# Mutating a helical minibinder against a bacterial dehydratase

The target's only tryptophan sat in a short helix at the binding site, next to a phenylalanine. That target was 3-hydroxyacyl-[acyl-carrier-protein] dehydratase from Paenibacillaceae, and the binder had 64 residues. All structures and changes in binding were computed, not measured.

Target sequence: MYGISKIKEALPQRYPFLLVDRVIQHEYNKSVTTIKNITFNEFWSVGHFDYKPIYPGVLMIETMAQTGGLIFHNFDDNKNNLEGKDGLLVGVNKTKFLKRVEPGDRIITVGQKVINLGDMAKVYCEMFVDDCKVAQGELSYLVN

Starting binder: SRYSRLGERFTRALLTGGEEEAAELLREFMEAFSNPEDEDEQEEALFRFVSSFQRRFLAQRRRQ

In silico complex, binder last:
Amino acid sequence: MYGISKIKEALPQRYPFLLVDRVIQHEYNKSVTTIKNITFNEFWSVGHFDYKPIYPGVLMIETMAQTGGLIFHNFDDNKNNLEGKDGLLVGVNKTKFLKRVEPGDRIITVGQKVINLGDMAKVYCEMFVDDCKVAQGELSYLVN
Amino acid sequence: SRYSRLGERFTRALLTGGEEEAAELLREFMEAFSNPEDEDEQEEALFRFVSSFQRRFLAQRRRQ
């Protein structure tokens, strides 16, 4: 389990666009599971719906992209963190938005590496709220 | 492309503390995206918008 301090070592994004709160499962170069809590005091809710703010689908994509990128960071090996061998996002495919997500929801995002194609890797992500699938996407990364 | 430019404007607004401007740019993107005619173009738009943010933060890290 990794908190925000460790996540900040792995991802370049910062406030208010670091969209992963915790890592609860991680297997280097294989899979990852993250948590993002959705709250009403986040930037995207400013002046948006009067009564029912909904977490924007494009931010769900970004949450999946940040989650998938964590697969390529080795939290257990301090020796190899210097080169910044982060996964560079080069594609977004197979997206579906199945249910709306609101403030008060806790998103569980599961990412699994599915294919290596030379220097490229594909990660399939699924998002869940209360054990119900709410979104999916396939993210492609260039991994050196 | 217009989606990459929207993404860059959105990112710049966030980095300068302009949360209200960033929220409006996000709504502008979502409105342009609301009536899909071409599924491949839509996924490319999502990619261009989303990936612009990573590139900006990576560039900022390297200058430090």

Each binder mutant was compared with the parent sequence, meaning the best design up to that point.

## Glu19Leu and Glu20Arg

In the binder's second helix, Glu19 hydrogen-bonded to target Tyr15 and touched Phe43, while Glu20 lay against target Val46. With leucine and arginine in their places, predicted binding was stronger, and both were kept.

Leu19 contacted target Tyr15, Pro16 and Phe43, and Arg20 stayed on target Val46. Leucine probably suited these rings better than a carboxylate, although either mutation could have helped.

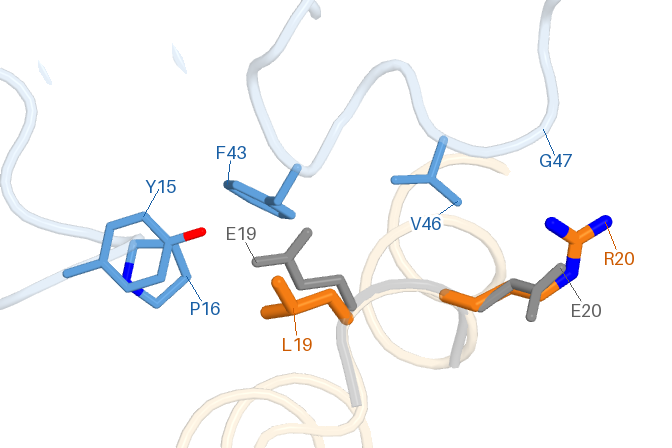
Glu19Leu and Glu20Arg near target Tyr15, Pro16, Phe43 and Val46, with old side chains gray, new ones orange and target residues blue. The close-ups each come from a single predicted structure, whose polar contacts are dashed; some don't hold up in repeat predictions, and the text doesn't count them.

## Leu14Asp, Arg20Ser and Ala22Trp

Binder Leu14 rested on target Pro16, Phe17 and Phe43, Arg20 on Val46, and Ala22 on Phe43. The mutant was predicted to bind far more weakly and could not be placed reliably. A charge on this nonpolar patch, or crowding by tryptophan, may have been responsible.

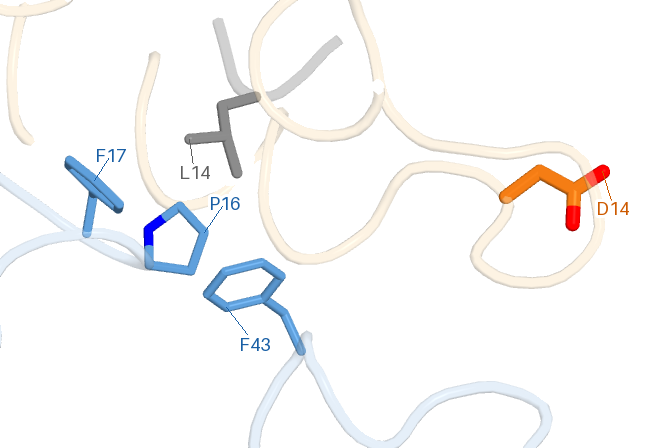
Leu14Asp, overlaid on the parent's pose, by target Pro16, Phe17 and Phe43.

## Arg27Pro, Phe29Lys and Glu43Ala

Binder Arg27 hydrogen-bonded to the target backbone at Trp44 and Val46, Phe29 touched target Val58, and Glu43 bonded to target Asn93 and Lys94. Predicted binding became much weaker, with no dependable pose. Proline may have disrupted the helix, lysine was an unlikely partner for valine, and alanine offered no side-chain hydrogen bonds.

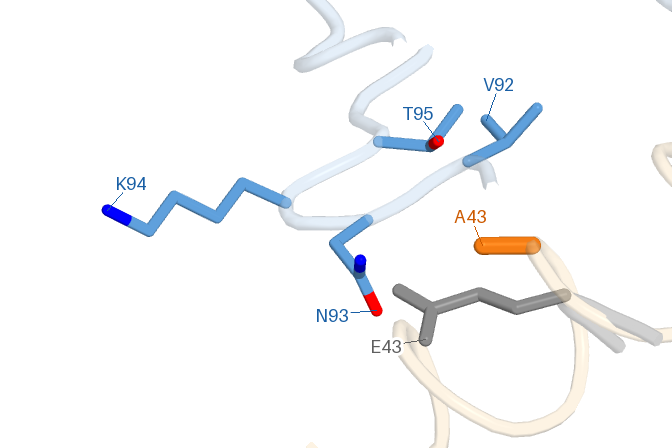
Glu43Ala beside target Val92, Asn93, Lys94 and Thr95.

## Ala23Leu, Phe49Ile and Val50Gly

Binder Ala23 met target Trp44, Phe49 met target Val58, and Val50 grazed target Val58, Ile61, Glu62 and Leu89. Replacing them gave far weaker predicted binding and an uncertain placement. Leucine perhaps lacked room beside the tryptophan, and glycine could have loosened the third helix.

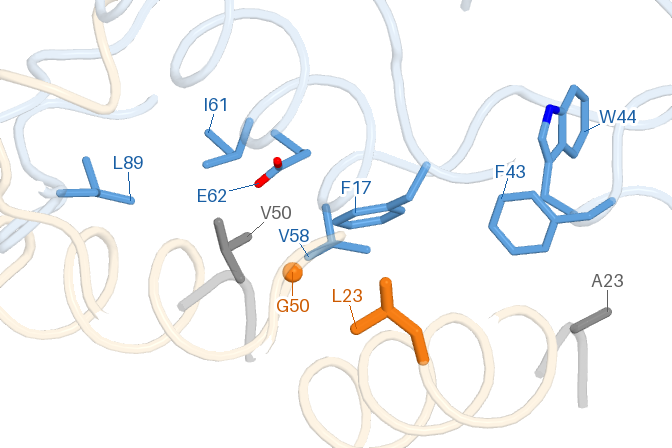
Ala23Leu and Val50Gly, overlaid on the parent's pose, near target Trp44, Val58, Ile61 and Leu89.

## Gln42Met and Phe57Leu

Binder Gln42 only brushed target Thr95, and Phe57 leaned on target Pro12. Predicted binding was essentially unchanged, and the parent sequence stayed.

Met42 remained marginal, while Leu57 touched target Pro12 and Gln13. A smaller nonpolar side chain could apparently stand in for the ring.

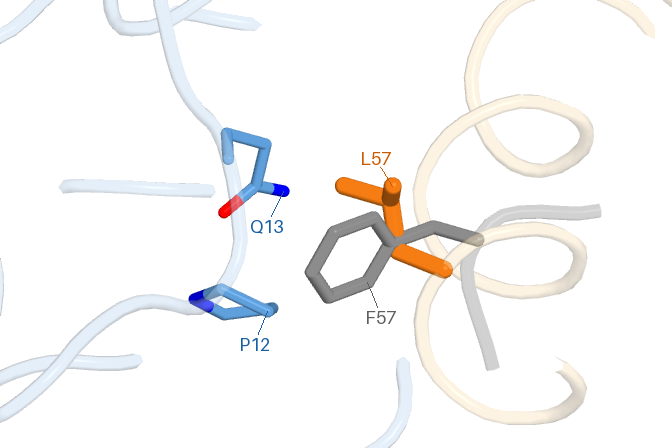
Phe57Leu next to target Pro12 and Gln13.

## Leu19Glu, Glu43Thr and Leu46Val

Binder Leu19 covered target Tyr15, Pro16 and Phe43, Glu43 bonded to target Asn93 and Lys94, and Leu46 contacted target Val58, Ile61 and Thr95. This combination was predicted to bind much more weakly, without a trustworthy pose. The starting binder had accommodated Glu19, so suspicion fell on threonine and valine, both shorter and beta-branched, a shape that helices disfavor.

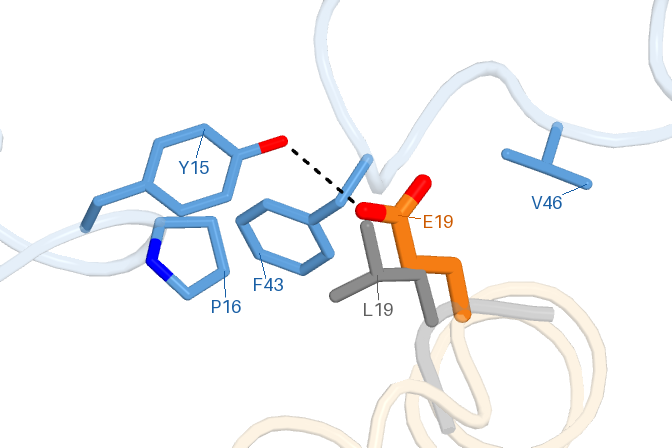
Leu19Glu among target Tyr15, Pro16 and Phe43.

## Arg20Asn, Leu46Met and Phe47Glu

Binder Phe47 lay along the target strand from Leu89 to Val92, with Arg20 on target Val46 and Leu46 on target Val58, Ile61 and Thr95. Far weaker predicted binding followed, and no clear pose emerged. Target Gly91, lacking a side chain, plausibly offered a flat surface better suited to a ring than a charge, though the other mutations may have contributed.

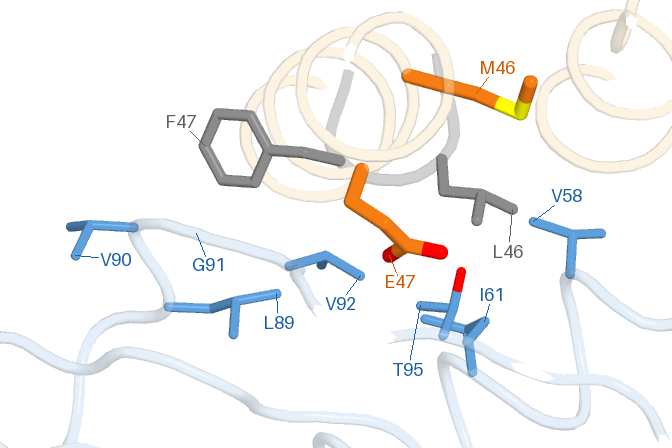
Phe47Glu and Leu46Met, overlaid on the parent's pose, with target Val58, Ile61 and Leu89 through Val92.

## Glu43Asn, Val50Ile and Leu58Arg

Binder Glu43 bonded to target Asn93 and Lys94, whereas Val50 skimmed the target around Leu89 and Leu58 scarcely reached target Leu88. The mutant was predicted to bind more tightly and became the parent sequence.

Asn43 touched target Val92 and Asn93 and hydrogen-bonded to the backbone and side chain of Thr95. Ile50 settled against target Leu89, and Arg58 against target Leu88. Binder Gln42 also gained a bond to the Thr95 backbone, and Leu46 reached target Phe97. An amide can both donate and accept hydrogen bonds, which likely suited this exposed backbone, but fuller packing may have mattered as much.

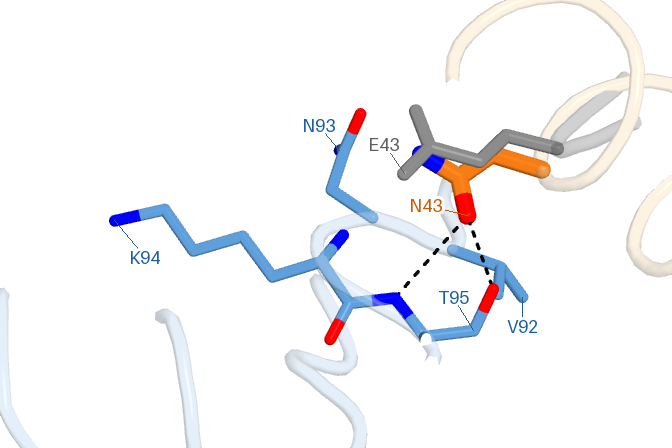
Glu43Asn alongside target Val92, Asn93, Lys94 and Thr95.

## Phe10Ile, Gln42Leu and Arg58Gly

Binder Phe10 contacted target Phe17 and Phe43, Gln42 bonded to target Thr95, and Arg58 rested on target Leu88. Predicted binding was far weaker after these mutations.

Ile10 made no lasting contact, Leu42 touched target Thr95 without bonding, and Gly58 only grazed target Pro12. Binder Gln54 also lost its hold on target Leu88 and Leu89. Losses toward both ends of the third helix probably added up.

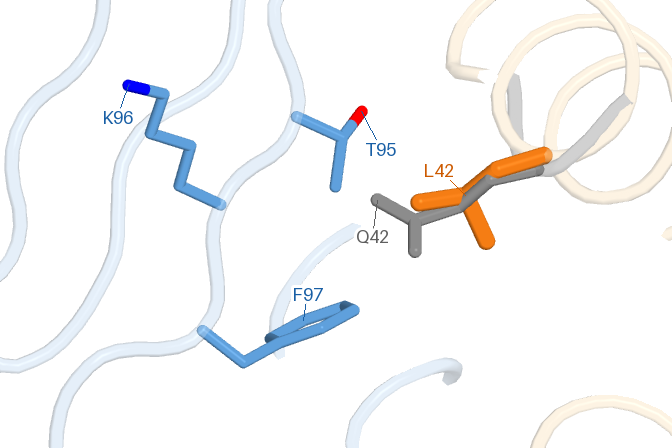
Gln42Leu near target Thr95, Lys96 and Phe97.

## Gln42Met and Asn43Arg

Both binder amides had hydrogen-bonded to target Thr95. Without them, the binder was predicted to bind far more weakly, and its position was unresolved. Met42 had been tolerated earlier, which suggested that the long arginine was at fault. However, Gln42 had since acquired hydrogen bonds, so losing it may now have cost more.

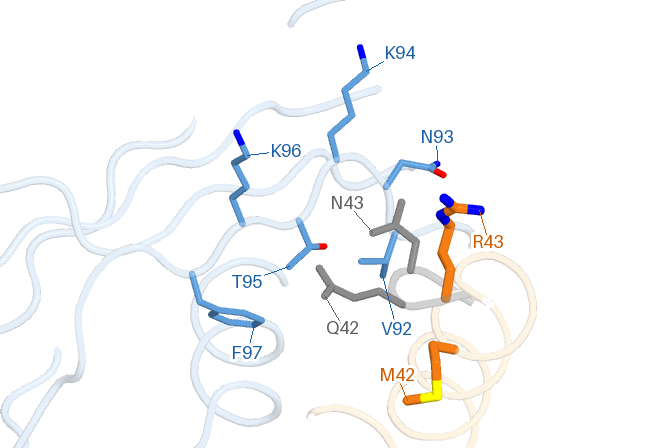
Asn43Arg and Gln42Met with target Val92 through Phe97.

## Phe47Ala, Ile50Val and Phe57Trp

Binder Phe47 covered the target strand around Gly91, Ile50 touched target Leu89, and Phe57 touched target Pro12. The result was much weaker predicted binding and no reliable pose. Stripping nonpolar bulk from the strand was a plausible cause, while the tryptophan's effect could not be separated.

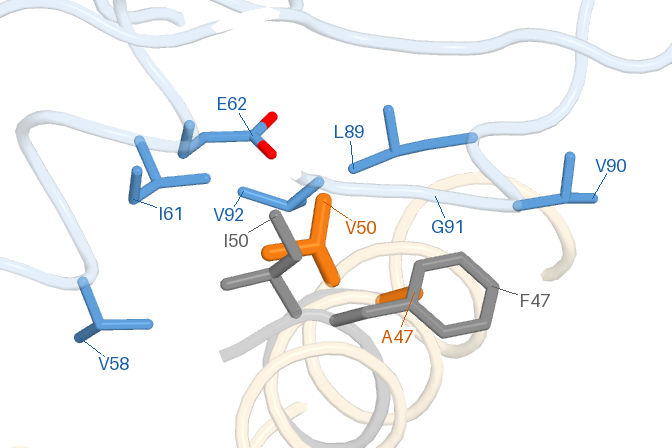
Phe47Ala and Ile50Val facing target Ile61, Glu62 and Leu89 through Val92.

## Phe10Leu, Leu14Ile and Phe57Leu

Binder Phe10 and Leu14 shared target Phe17 and Phe43, and Phe57 sat on target Pro12. For this mutant, predicted binding was far weaker.

Leu10 had no stable contact, Ile14 kept target Pro16 and Phe17 but lost Phe43, and Leu57 merely brushed target Pro12 and Gln13. Since Leu57 had been tolerated before, the change at position 14 or the combined thinning of this nonpolar face seemed the likelier cause.

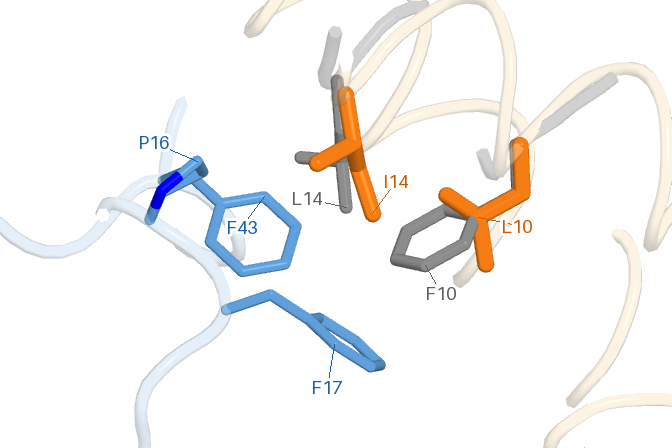
Leu14Ile and Phe10Leu by target Pro16, Phe17 and Phe43.

## Phe10Leu, Phe57Trp and Arg62Ala

Binder Phe10 touched target Phe17 and Phe43, Phe57 touched target Pro12, and Arg62 had no consistent partner. This mutant was predicted to bind far more tightly, and all three mutations were carried forward.

Trp57 spread across target Pro12, Gln13, Arg14 and Phe17. Leu10 hardly reached the target, and Ala62 stayed clear. Elsewhere, binder Leu26 gained target Phe43 and Trp44, and Gln54 bonded to the backbone of target Gly87. The broad indole ring was the likeliest source of the gain, although it was never tested alone. Its earlier appearance beside Phe47Ala and Ile50Val suggested that companion mutations can mask a useful one.

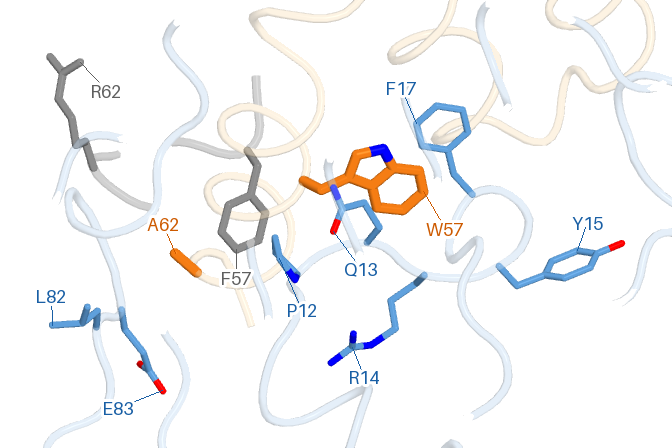
Phe57Trp and Arg62Ala with target Pro12, Gln13, Arg14 and Phe17.

## Met30Gln and Phe47Ala

Binder Met30 had no persistent contact, whereas Phe47 spanned target Leu89 to Val92. Predicted binding turned out much weaker.

Gln30 bonded to the backbone of target Gly57, but Ala47 retained only target Gly91, and binder Gln42 and Asn43 lost hydrogen bonds to target Thr95. The phenyl ring probably both covered the strand and held the nearby amides in register.

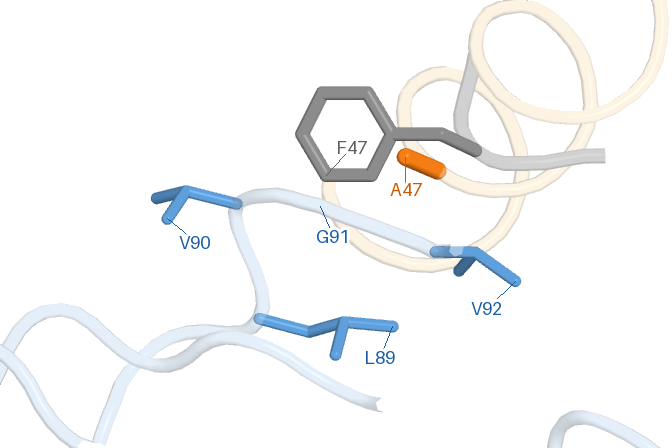
Phe47Ala opposite target Leu89, Val90, Gly91 and Val92.

## Ile50Val and Phe53Gln

Binder Ile50 lay against target Leu89, and Phe53 against target Phe17. The double mutant was predicted to bind more weakly.

Val50 contacted target Ile61, Glu62 and Leu89, and Gln53 still met target Phe17, though binder Gln42 lost its bond to the target Thr95 backbone. Contacts alone explained little, but a polar amide may have been a poorer partner for an aromatic ring.

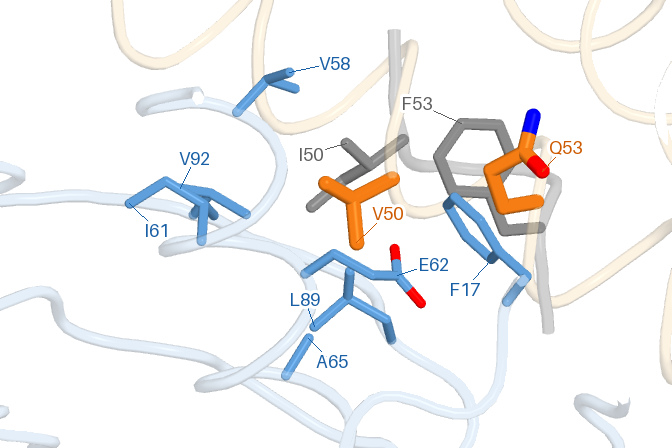
Ile50Val and Phe53Gln near target Phe17, Ile61, Glu62 and Leu89.

## Met30Gln and Arg61Leu

Binder Met30 lacked a regular partner, and Arg61 touched target Pro12 and Arg14, bringing positive charges together. Predicted binding stayed about the same, so neither mutation was kept.

Gln30 touched target Pro56, and Leu61 preserved the arginine's packing. Any relief from repulsion may have been offset as binder Gln54 and Arg58 lost bonds to the target backbone. The tolerance of Gln30 also pointed to Phe47Ala as the harmful mutation when those two were paired.

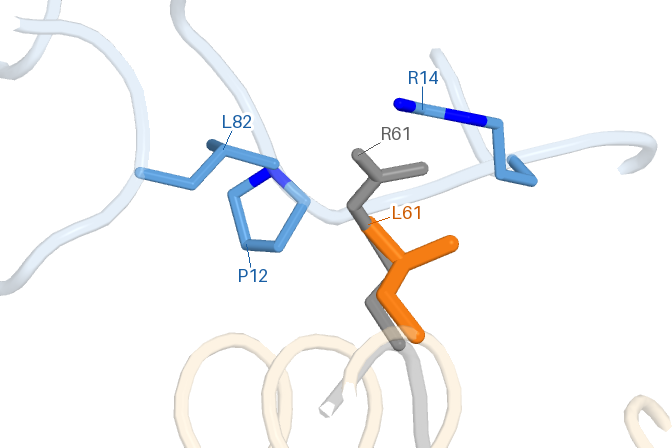
Arg61Leu beside target Pro12, Arg14 and Leu82.

## The resulting design and the target's preferences

The best design carried Phe10Leu, Glu19Leu, Glu20Arg, Glu43Asn, Val50Ile, Phe57Trp, Leu58Arg and Arg62Ala. It was predicted to bind far more tightly than the starting binder, with a confidently modelled interface.

Final binder: SRYSRLGERLTRALLTGGLREAAELLREFMEAFSNPEDEDEQNEALFRFISSFQRRWRAQRARQ

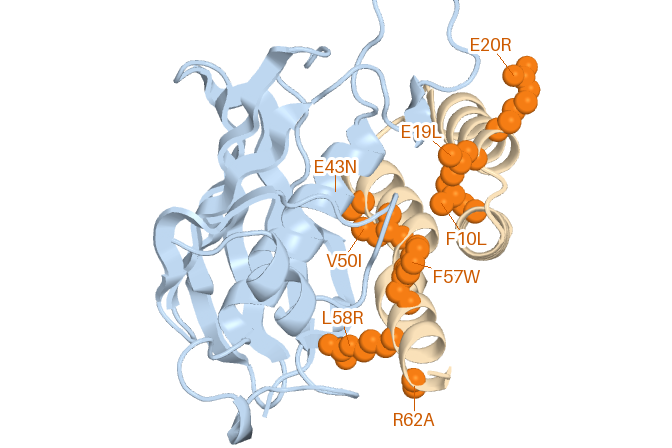
The final complex, with the target pale blue, the binder pale orange and side chains that differ from the start as orange spheres.

The predictions favored an interface carried largely by the binder's third helix. The best-supported requirement was the ring of Phe47 over the target strand at Gly91. Evidence from combined mutations also favored Trp57 across the target's Pro12 loop, Phe53 against target Phe17, aliphatic Leu46 and Ile50, and amides at positions 42 and 43 for target Thr95. Binder Gln54 and Arg58 added hydrogen bonds to the target backbone. On the other helices, Leu14, Leu26 and small residues at 22 and 23 fitted around target Phe43 and Trp44.

The predictions disfavored shrinking Phe47, putting charges on the nonpolar patches, giving up the bonds to target Thr95, and introducing glycine or proline into the contacting helices.